# Nanobody edits against an Escherichia coli fimbrial biogenesis chaperone

Target chaperone: MQLAIRSRIKFFFRPAHLKLTPNDAYLKVTWHQEEGRIKAVNPTPYYITYNKIAVDQNKHLTPVEHGGMIPPFSSTVFALKGRTAPASKVSWVIVNDYGGYQQGESVLE

Starting nanobody, numbered sequentially along the chain: QVQLVESGGGLVQAEGSLRLSCLVSGDIGDLYSLGWYRQAPGKQREFVARILSNGETTYADSVRGRFTISKDNSKKTLYLQMGSLQPEDTAVYYCRLIIYGDYWGQGTQVTVSS

In silico complex, binder last:
């Protein structure tokens, strides 16, 4: 459980600003386009759950077949629902820790 | 207590090679992300490469095929082997560790001359 992990962090990690929060973890995901697929890499200790994911090519959105979860320190590959040309952005909707949805965009690396 | 110390930067001619090192001190546990980022003059810091604790590596498109990230657990050292270097690879290169905190080294300068 993320809260239990946070409660056991020792104070010798001394700029407090180094501590990650669950709400900021999704900003650290990197996105990599592969043929017919998009790979998301979660470098954080938190689960990240996507309700929607699409690659964005000049306002033409190609969604993934299924959203899903990226476990801590792991990656997930999402199949796209159609042909794709190289894109520069990914649009996504996450499920945040408060049970709500949050929309955003990321660059493709 | 966690510290990251980069080394291995310097001046190199185009098409040359360099290996960057990042010494990781402190206990980082079994689950982590180690990576390299770089920042060229006048540009935003950008992702270069990452290795997850499970061994999975990921590269930015701009370096795939030329750079190799690796780790030596016995030496607690992260490496970036950079080959076929070009002037656009000139940047300060930063080591990054993510566990339950987000830690950066101070950076090492790489300059590629034409």
């Amino acid at each position: 459980m993320q809260l239990a992990i946070r409660s056991r962090i020792k104070f010798f990690f001394r700029p407090a600003h180094l501590k990650l929060t669950p709400n900021d973890a999704y900003l650290k995901v990197t996105w990599h386009q592969e043929e017919g697929r998009i790979k998301a890499v979660n470098p954080t200790p938190y689960y990240i759950t996507y309700n929607k994911i699409a690659v964005d090519q000049n306002k033409h959105l190609t969604p993934v077949e299924h959203g899903g979860m990226i476990p801590p320190f792991s990656s997930t590959v999402f199949a796209l629902k159609g042909r794709t040309a190289p894109a520069s952005k990914v649009s996504w909707v996450i499920v945040n820790d408060y049970g709500g949805y949050q929309q955003g965009e990321s660059v493709l690396e | 207590q966690v510290q990251l110390v980069e080394s291995g930067g310097g001046l190199v001619q185009a098409e040359g090679s360099l290996r960057l090192s990042c010494l990781v001190s402190g206990d980082i546990g079994d689950l982590y992300s180690l990576g390299w980022y770089r920042q060229a003059p006048g540009k935003q810091r950008e992702f270069v490469a990452r290795i997850l604790s499970n061994g999975e590596t990921t590269y930015a498109d701009s370096v795939r095929g030329r750079f190799t990230i690796s780790k030596d657990n016995s030496k607690k050292t992260l490496y970036l082997q950079m080959g076929s270097l070009q002037p656009e690879d000139t940047a300060v290169y930063y080591c990054r560790l993510i566990i339950y905190g987000d830690y950066w080294g101070q950076g090492t300068q790489v300059t590629v001359s034409s």

All structures and outcomes here are model predictions, plausible but never checked by experiment.

## CDR3 and CDR2

Scoring of G101D placed its predicted binding above the starting design. Gly101, in the binder's CDR3, had only grazed the target's Leu18, Lys19 and Leu20, whereas aspartate rested against the target's His17. Having a side chain here probably added contact that glycine could not offer. This mutant became the running best.

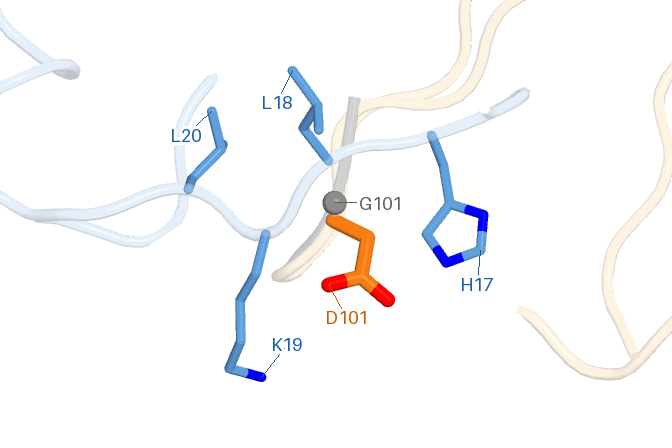
G101D near the target's His17, Leu18, Lys19 and Leu20, with the old side chain gray, the new one orange and target residues blue. Here and below, any dashes link polar atoms that lie close in one sampled model; the text counts only contacts that most of the models share.

The mutant with E56D, T58D, I99F and Y100L was judged a far worse predicted binder than the running best, and the model could not place it reliably. In CDR2, Glu56 had formed a salt bridge with the target's Lys39 and a hydrogen bond to its Ser75, which the shorter aspartate may not reach. The other edits also altered contacting residues, so the cause stayed open.

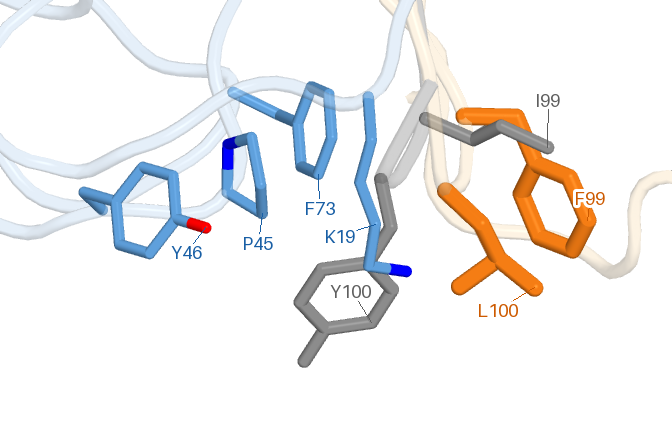
Y100L and I99F, overlaid on the earlier pose, near the target's Lys19, Pro45 and Phe73.

## Around the target's Phe73

Bottom line on L31R: much poorer predicted binding. Leu31 in CDR1 had lain against the target's Phe73, a natural hydrophobic pairing. With no dependable placement for the mutant, what arginine did there was unknown.

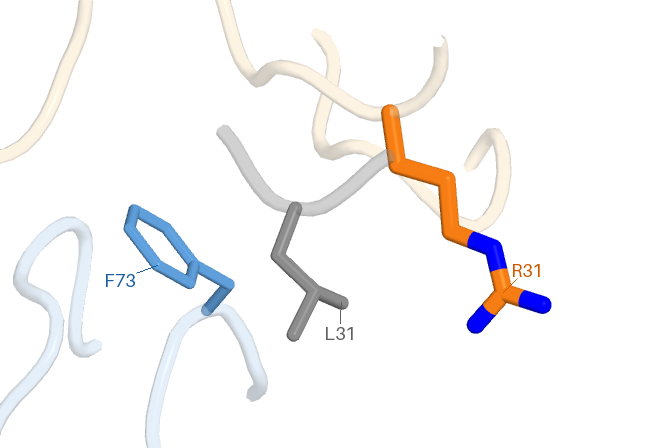
L31R, overlaid on the earlier pose, beside the target's Phe73.

Scoring of S53D put its predicted binding far below the running best. Ser53 in CDR2 had only brushed the target's Phe73, and the mutant's position was uncertain. So faint a contact did not explain the drop.

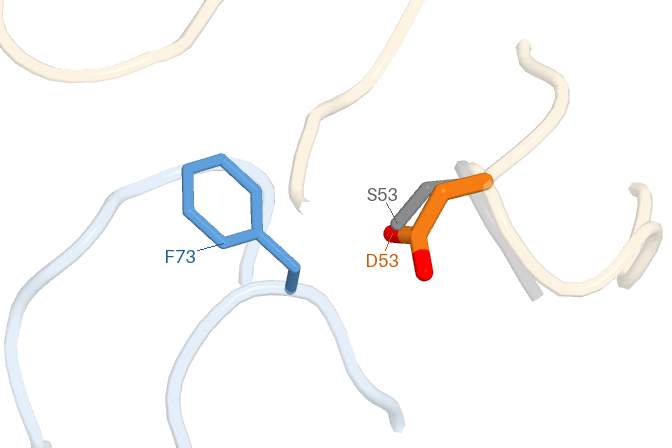
S53D, overlaid on the earlier pose, beside the target's Phe73.

## Across the three loops

The R50F, I98Y and I99F mutant was predicted to bind far worse, and its placement was unreliable. Arg50 in CDR2 had hydrogen-bonded to the target's Thr30, which a phenylalanine side chain cannot do. In CDR3, Ile98 had rested on the target's Pro43, where added aromatic bulk may also have fitted badly.

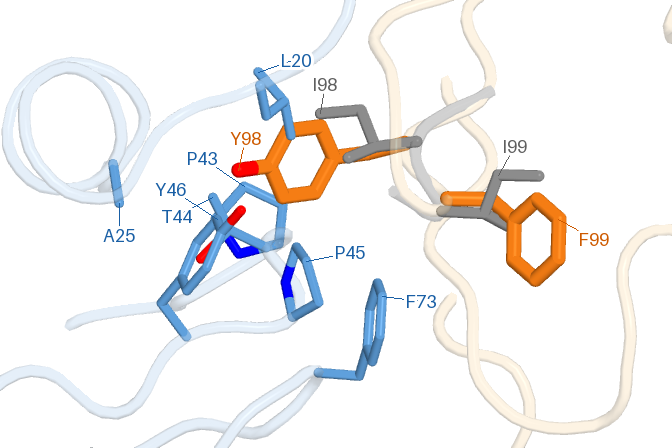
I98Y and I99F, overlaid on the earlier pose, near the target's Leu20, Pro43, Pro45 and Phe73.

Bottom line on L31R, Y32W and Y100E together: greatly improved predicted binding, and a new running best. Arg31 kept contact with the target's Phe73 and added a hydrogen bond to the backbone of its Pro72. Trp32, like the tyrosine before it, only skimmed that phenylalanine. Glu100 gave up the tyrosine's close contact with the target's Pro45 and the backbone hydrogen bond to its Leu20. Since L31R alone had fared badly, the gain seemed to need one or both companion edits, though their contacts did not show why.

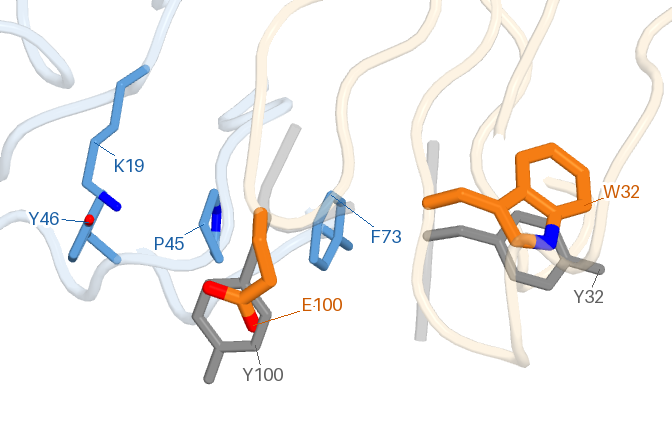
Y100E and Y32W near the target's Lys19, Pro45, Tyr46 and Phe73.

Scoring of N54Y, T58S and D101T left predicted binding far below the running best, with no trustworthy complex. Thr58 in CDR2 had sat against the target's His32 and Val41, and serine lacks its methyl group. Asp101 by now lay along the target's His17, Leu18 and Lys19, while Asn54 was peripheral. No single edit could be blamed.

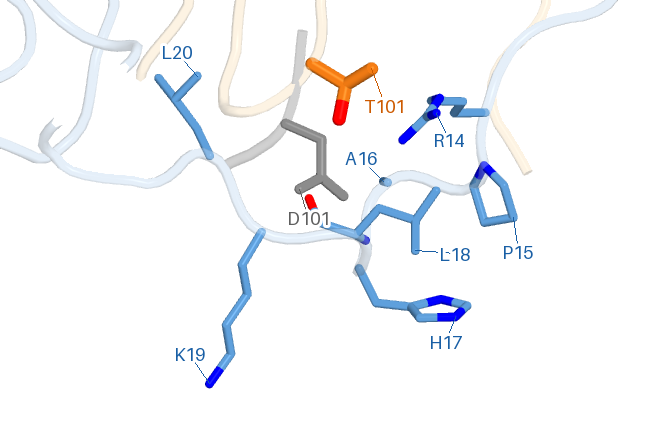
D101T near the target's His17, Leu18, Lys19 and Leu20.

The mutant carrying W32Y, E56D and I98V was judged far worse in predicted binding, and the model was unsure where it sat. All three edits shrank side chains. That may have weakened Glu56's salt bridge to the target's Lys39 and Ile98's contact with its Pro43, besides undoing one edit of the latest gain.

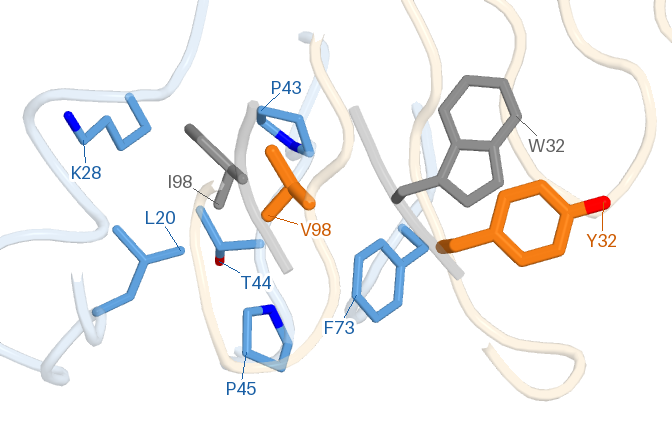
I98V and W32Y near the target's Leu20, Pro43 and Phe73.

Bottom line on I99F, E100L and D101F: much poorer predicted binding, without a settled placement. This made the CDR3 tip hydrophobic and removed two negative charges near the target's Lys19. Ile99 had made only glancing contacts, and every mutant with Phe99 had lost, although that edit was never tested alone.

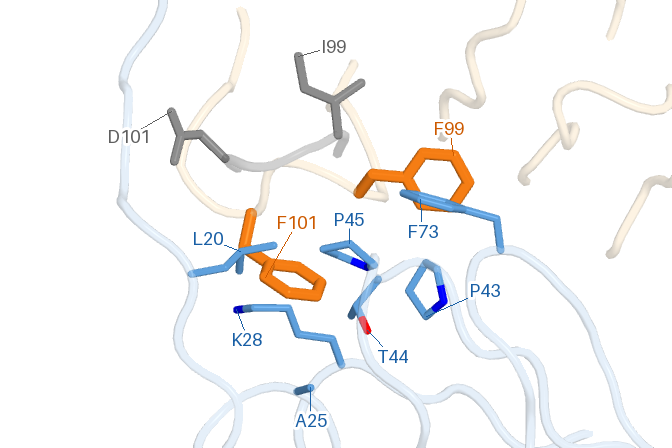
I99F and D101F, overlaid on the earlier pose, near the target's Leu20, Pro45 and Phe73.

## Facing the target's Val41 and Pro43

Scoring of S33R, T58K and I98V placed predicted binding far beneath the running best, with the complex unresolved. Ser33 in CDR1 had fitted against the target's Pro43 and Phe73, and Thr58 against its His32 and Val41. Long, positively charged side chains may have crowded these sites, while valine trimmed the binder's other contact with that proline.

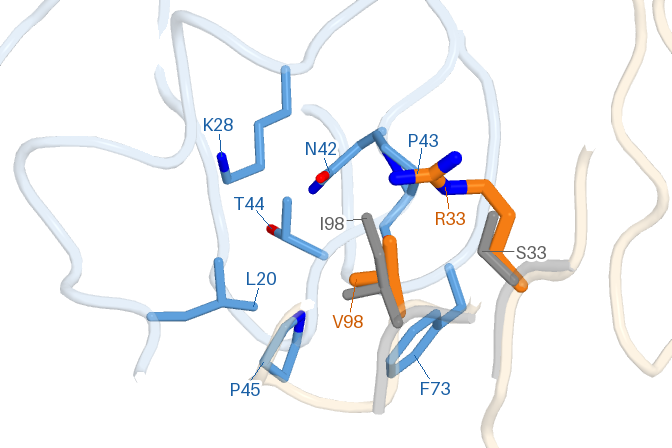
S33R and I98V, overlaid on the earlier pose, near the target's Pro43 and Phe73.

The R50K, L52D, S53R and D102E mutant was judged far worse in modelled binding and could not be positioned with confidence. Leu52 in CDR2 had nestled against the target's Val41, Phe73 and Ser74, a largely nonpolar patch probably unsuited to aspartate. Asp102 in CDR3 had formed a salt bridge with the target's Lys28. R50K and D102E preserved charge but changed the reach of two polar contacts.

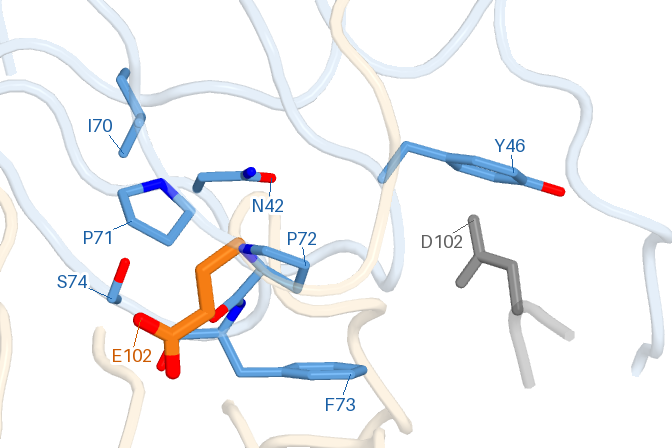
D102E, overlaid on the earlier pose, with the target's Tyr46, Pro72 and Phe73.

Bottom line on R50W, Y59L and D101Q: far poorer predicted binding, and no reliable complex. Tryptophan put a rigid ring where flexible Arg50 had reached the target's Thr30, Val41 and Pro43, a plausible misfit. Tyr59's light contact with the target's His32 and Asp101's contacts were changed at the same time.

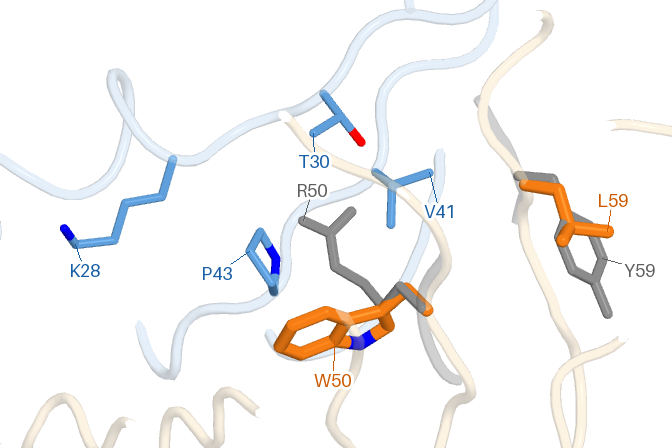
R50W and Y59L, overlaid on the earlier pose, near the target's Thr30, Val41 and Pro43.

## Position 31 and the other loops

Scoring of R31L, R96T and Y103F put predicted binding far below the running best, with the placement in doubt. Leucine could not supply Arg31's side-chain hydrogen bond to the target's Pro72, and in CDR3 Tyr103 lost its hydroxyl beside the target's His17. Removing Arg96 should have eased repulsion from the target's Lys28, but any benefit was hidden.

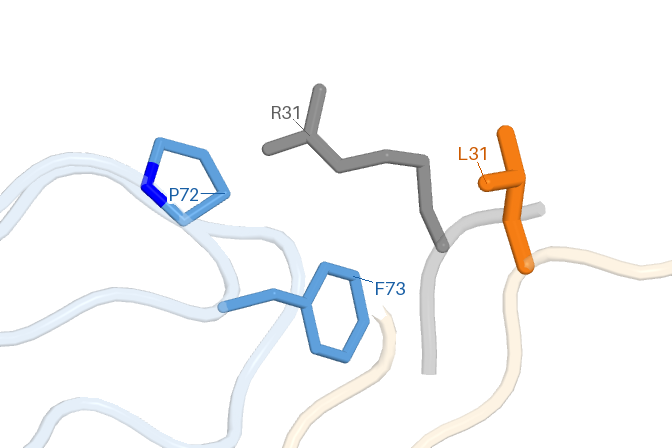
R31L, overlaid on the earlier pose, beside the target's Pro72 and Phe73.

The mutant with R31Y, L52F, N54R and E56W was predicted to bind far worse, and no convincing complex emerged. It enlarged three CDR2 residues and replaced Arg31. Tryptophan could not keep Glu56's salt bridge with the target's Lys39, one likely cost among several.

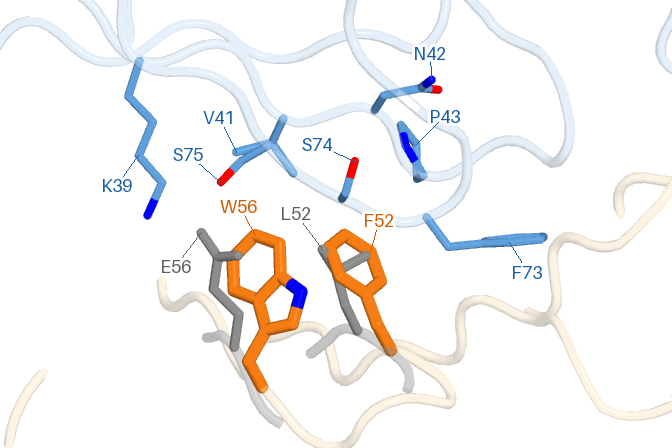
L52F and E56W near the target's Lys39, Val41, Phe73 and Ser75.

Bottom line on R31I, R50T, D101V and D102L: much weaker predicted binding, with an uncertain placement. Four charged residues became neutral. The side chains that had bonded to the target's Pro72, Thr30 and Lys28 were all replaced, which could account for the loss.

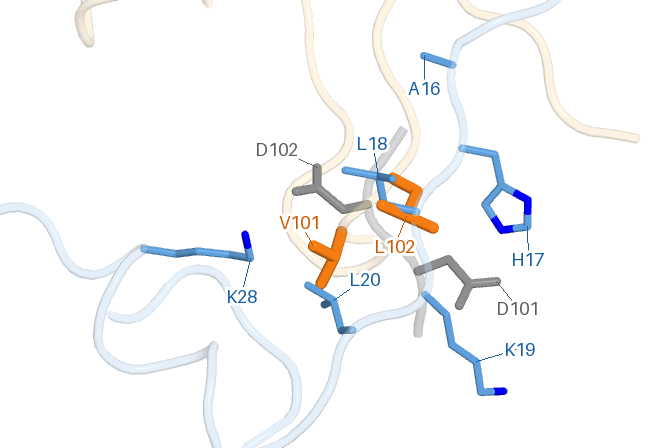
D102L and D101V, overlaid on the earlier pose, near the target's His17, Leu18, Leu20 and Lys28.

## The CDR3 tip and the CDR2 face

Scoring of S33A, S53D, I99S and D101W placed predicted binding above the running best, which this mutant replaced. Trp101 lay along the target's His17, Leu18 and Lys19 as aspartate had, so negative charge was apparently unnecessary there. Ala33 kept contact with the target's Pro43 but not its Phe73, and Asp53 and Ser99 stayed peripheral. Ile98 gained contact with the target's Leu20, while Arg50 lost contact with its Val41. No edit could take sole credit, and S53D, unfavorable alone earlier, was tolerated in this setting.

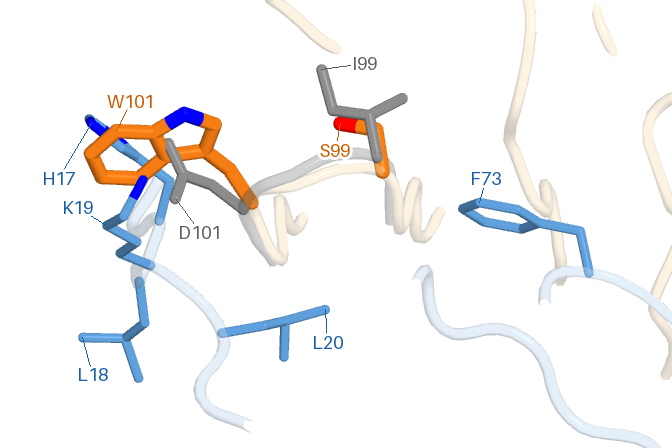
D101W and I99S near the target's His17, Leu18, Lys19, Leu20 and Phe73.

The L52F, E56G and Y59W mutant was judged far worse than the running best in predicted binding. Phe52 extended leucine's contacts to the target's Asn42 and Pro43, and Trp59 kept a backbone hydrogen bond to its His32. Gly56, however, lost the bonds to the target's Lys39 and Ser75. Arg50 regained the target's Val41, but Arg31 lost its bond to the target's Pro72, and Asp61 and Ile98 each lost a contact. Broader hydrophobic contact apparently did not make up for these losses.

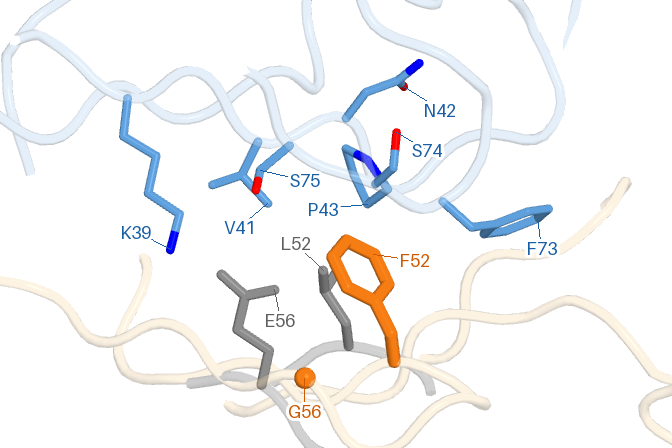
L52F and E56G near the target's Lys39, Val41, Pro43, Phe73 and Ser75.

## The overall best and the target's preferences

The best design carried L31R, Y32W, S33A, S53D, I99S, Y100E and G101W. Its complex was confidently modelled, with predicted binding far better than the start.

Final nanobody: QVQLVESGGGLVQAEGSLRLSCLVSGDIGDRWALGWYRQAPGKQREFVARILDNGETTYADSVRGRFTISKDNSKKTLYLQMGSLQPEDTAVYYCRLISEWDYWGQGTQVTVSS

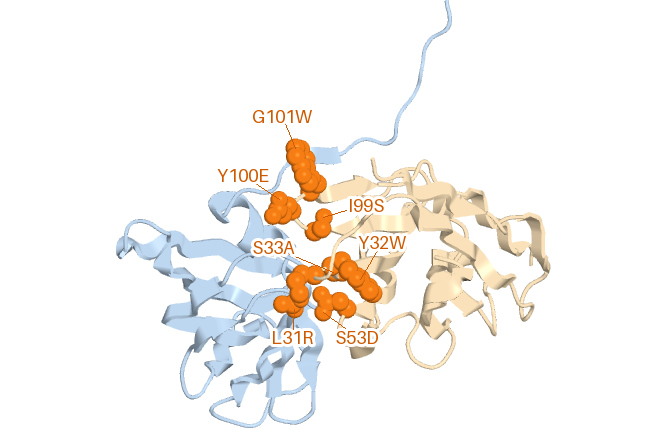
The whole final complex, with the target pale blue, the binder pale orange and side chains differing from the start as orange spheres.

The predictions favor a binder that keeps its polar anchors: Glu56 to the target's Lys39 and Ser75, Arg50 to its Thr30, and Asp102 to its Lys28. Arg31 reached the target's Pro72 and Phe73 backbone, but was favored only alongside Trp32 and Glu100. Backbone hydrogen bonds joined binder positions 100, 102, 59 and 61 to the target's Leu20, Leu18, His32 and Glu109, respectively.

Around the target's Val41, Pro43 and Phe73, the predictions favor compact, uncharged side chains: Ala33, Leu52, Thr58 and Ile98. Framework Phe47 covered the target's His32, while Trp101 and Tyr103 met its His17. At position 101, both aspartate and tryptophan appeared in improved mutants.

They disfavor replacing the anchors, even with the same charge, putting charge at 33, 52 or 58, and adding aromatic bulk at 50, 52, 98 or 99. These warnings come from combined edits, so each remains tentative.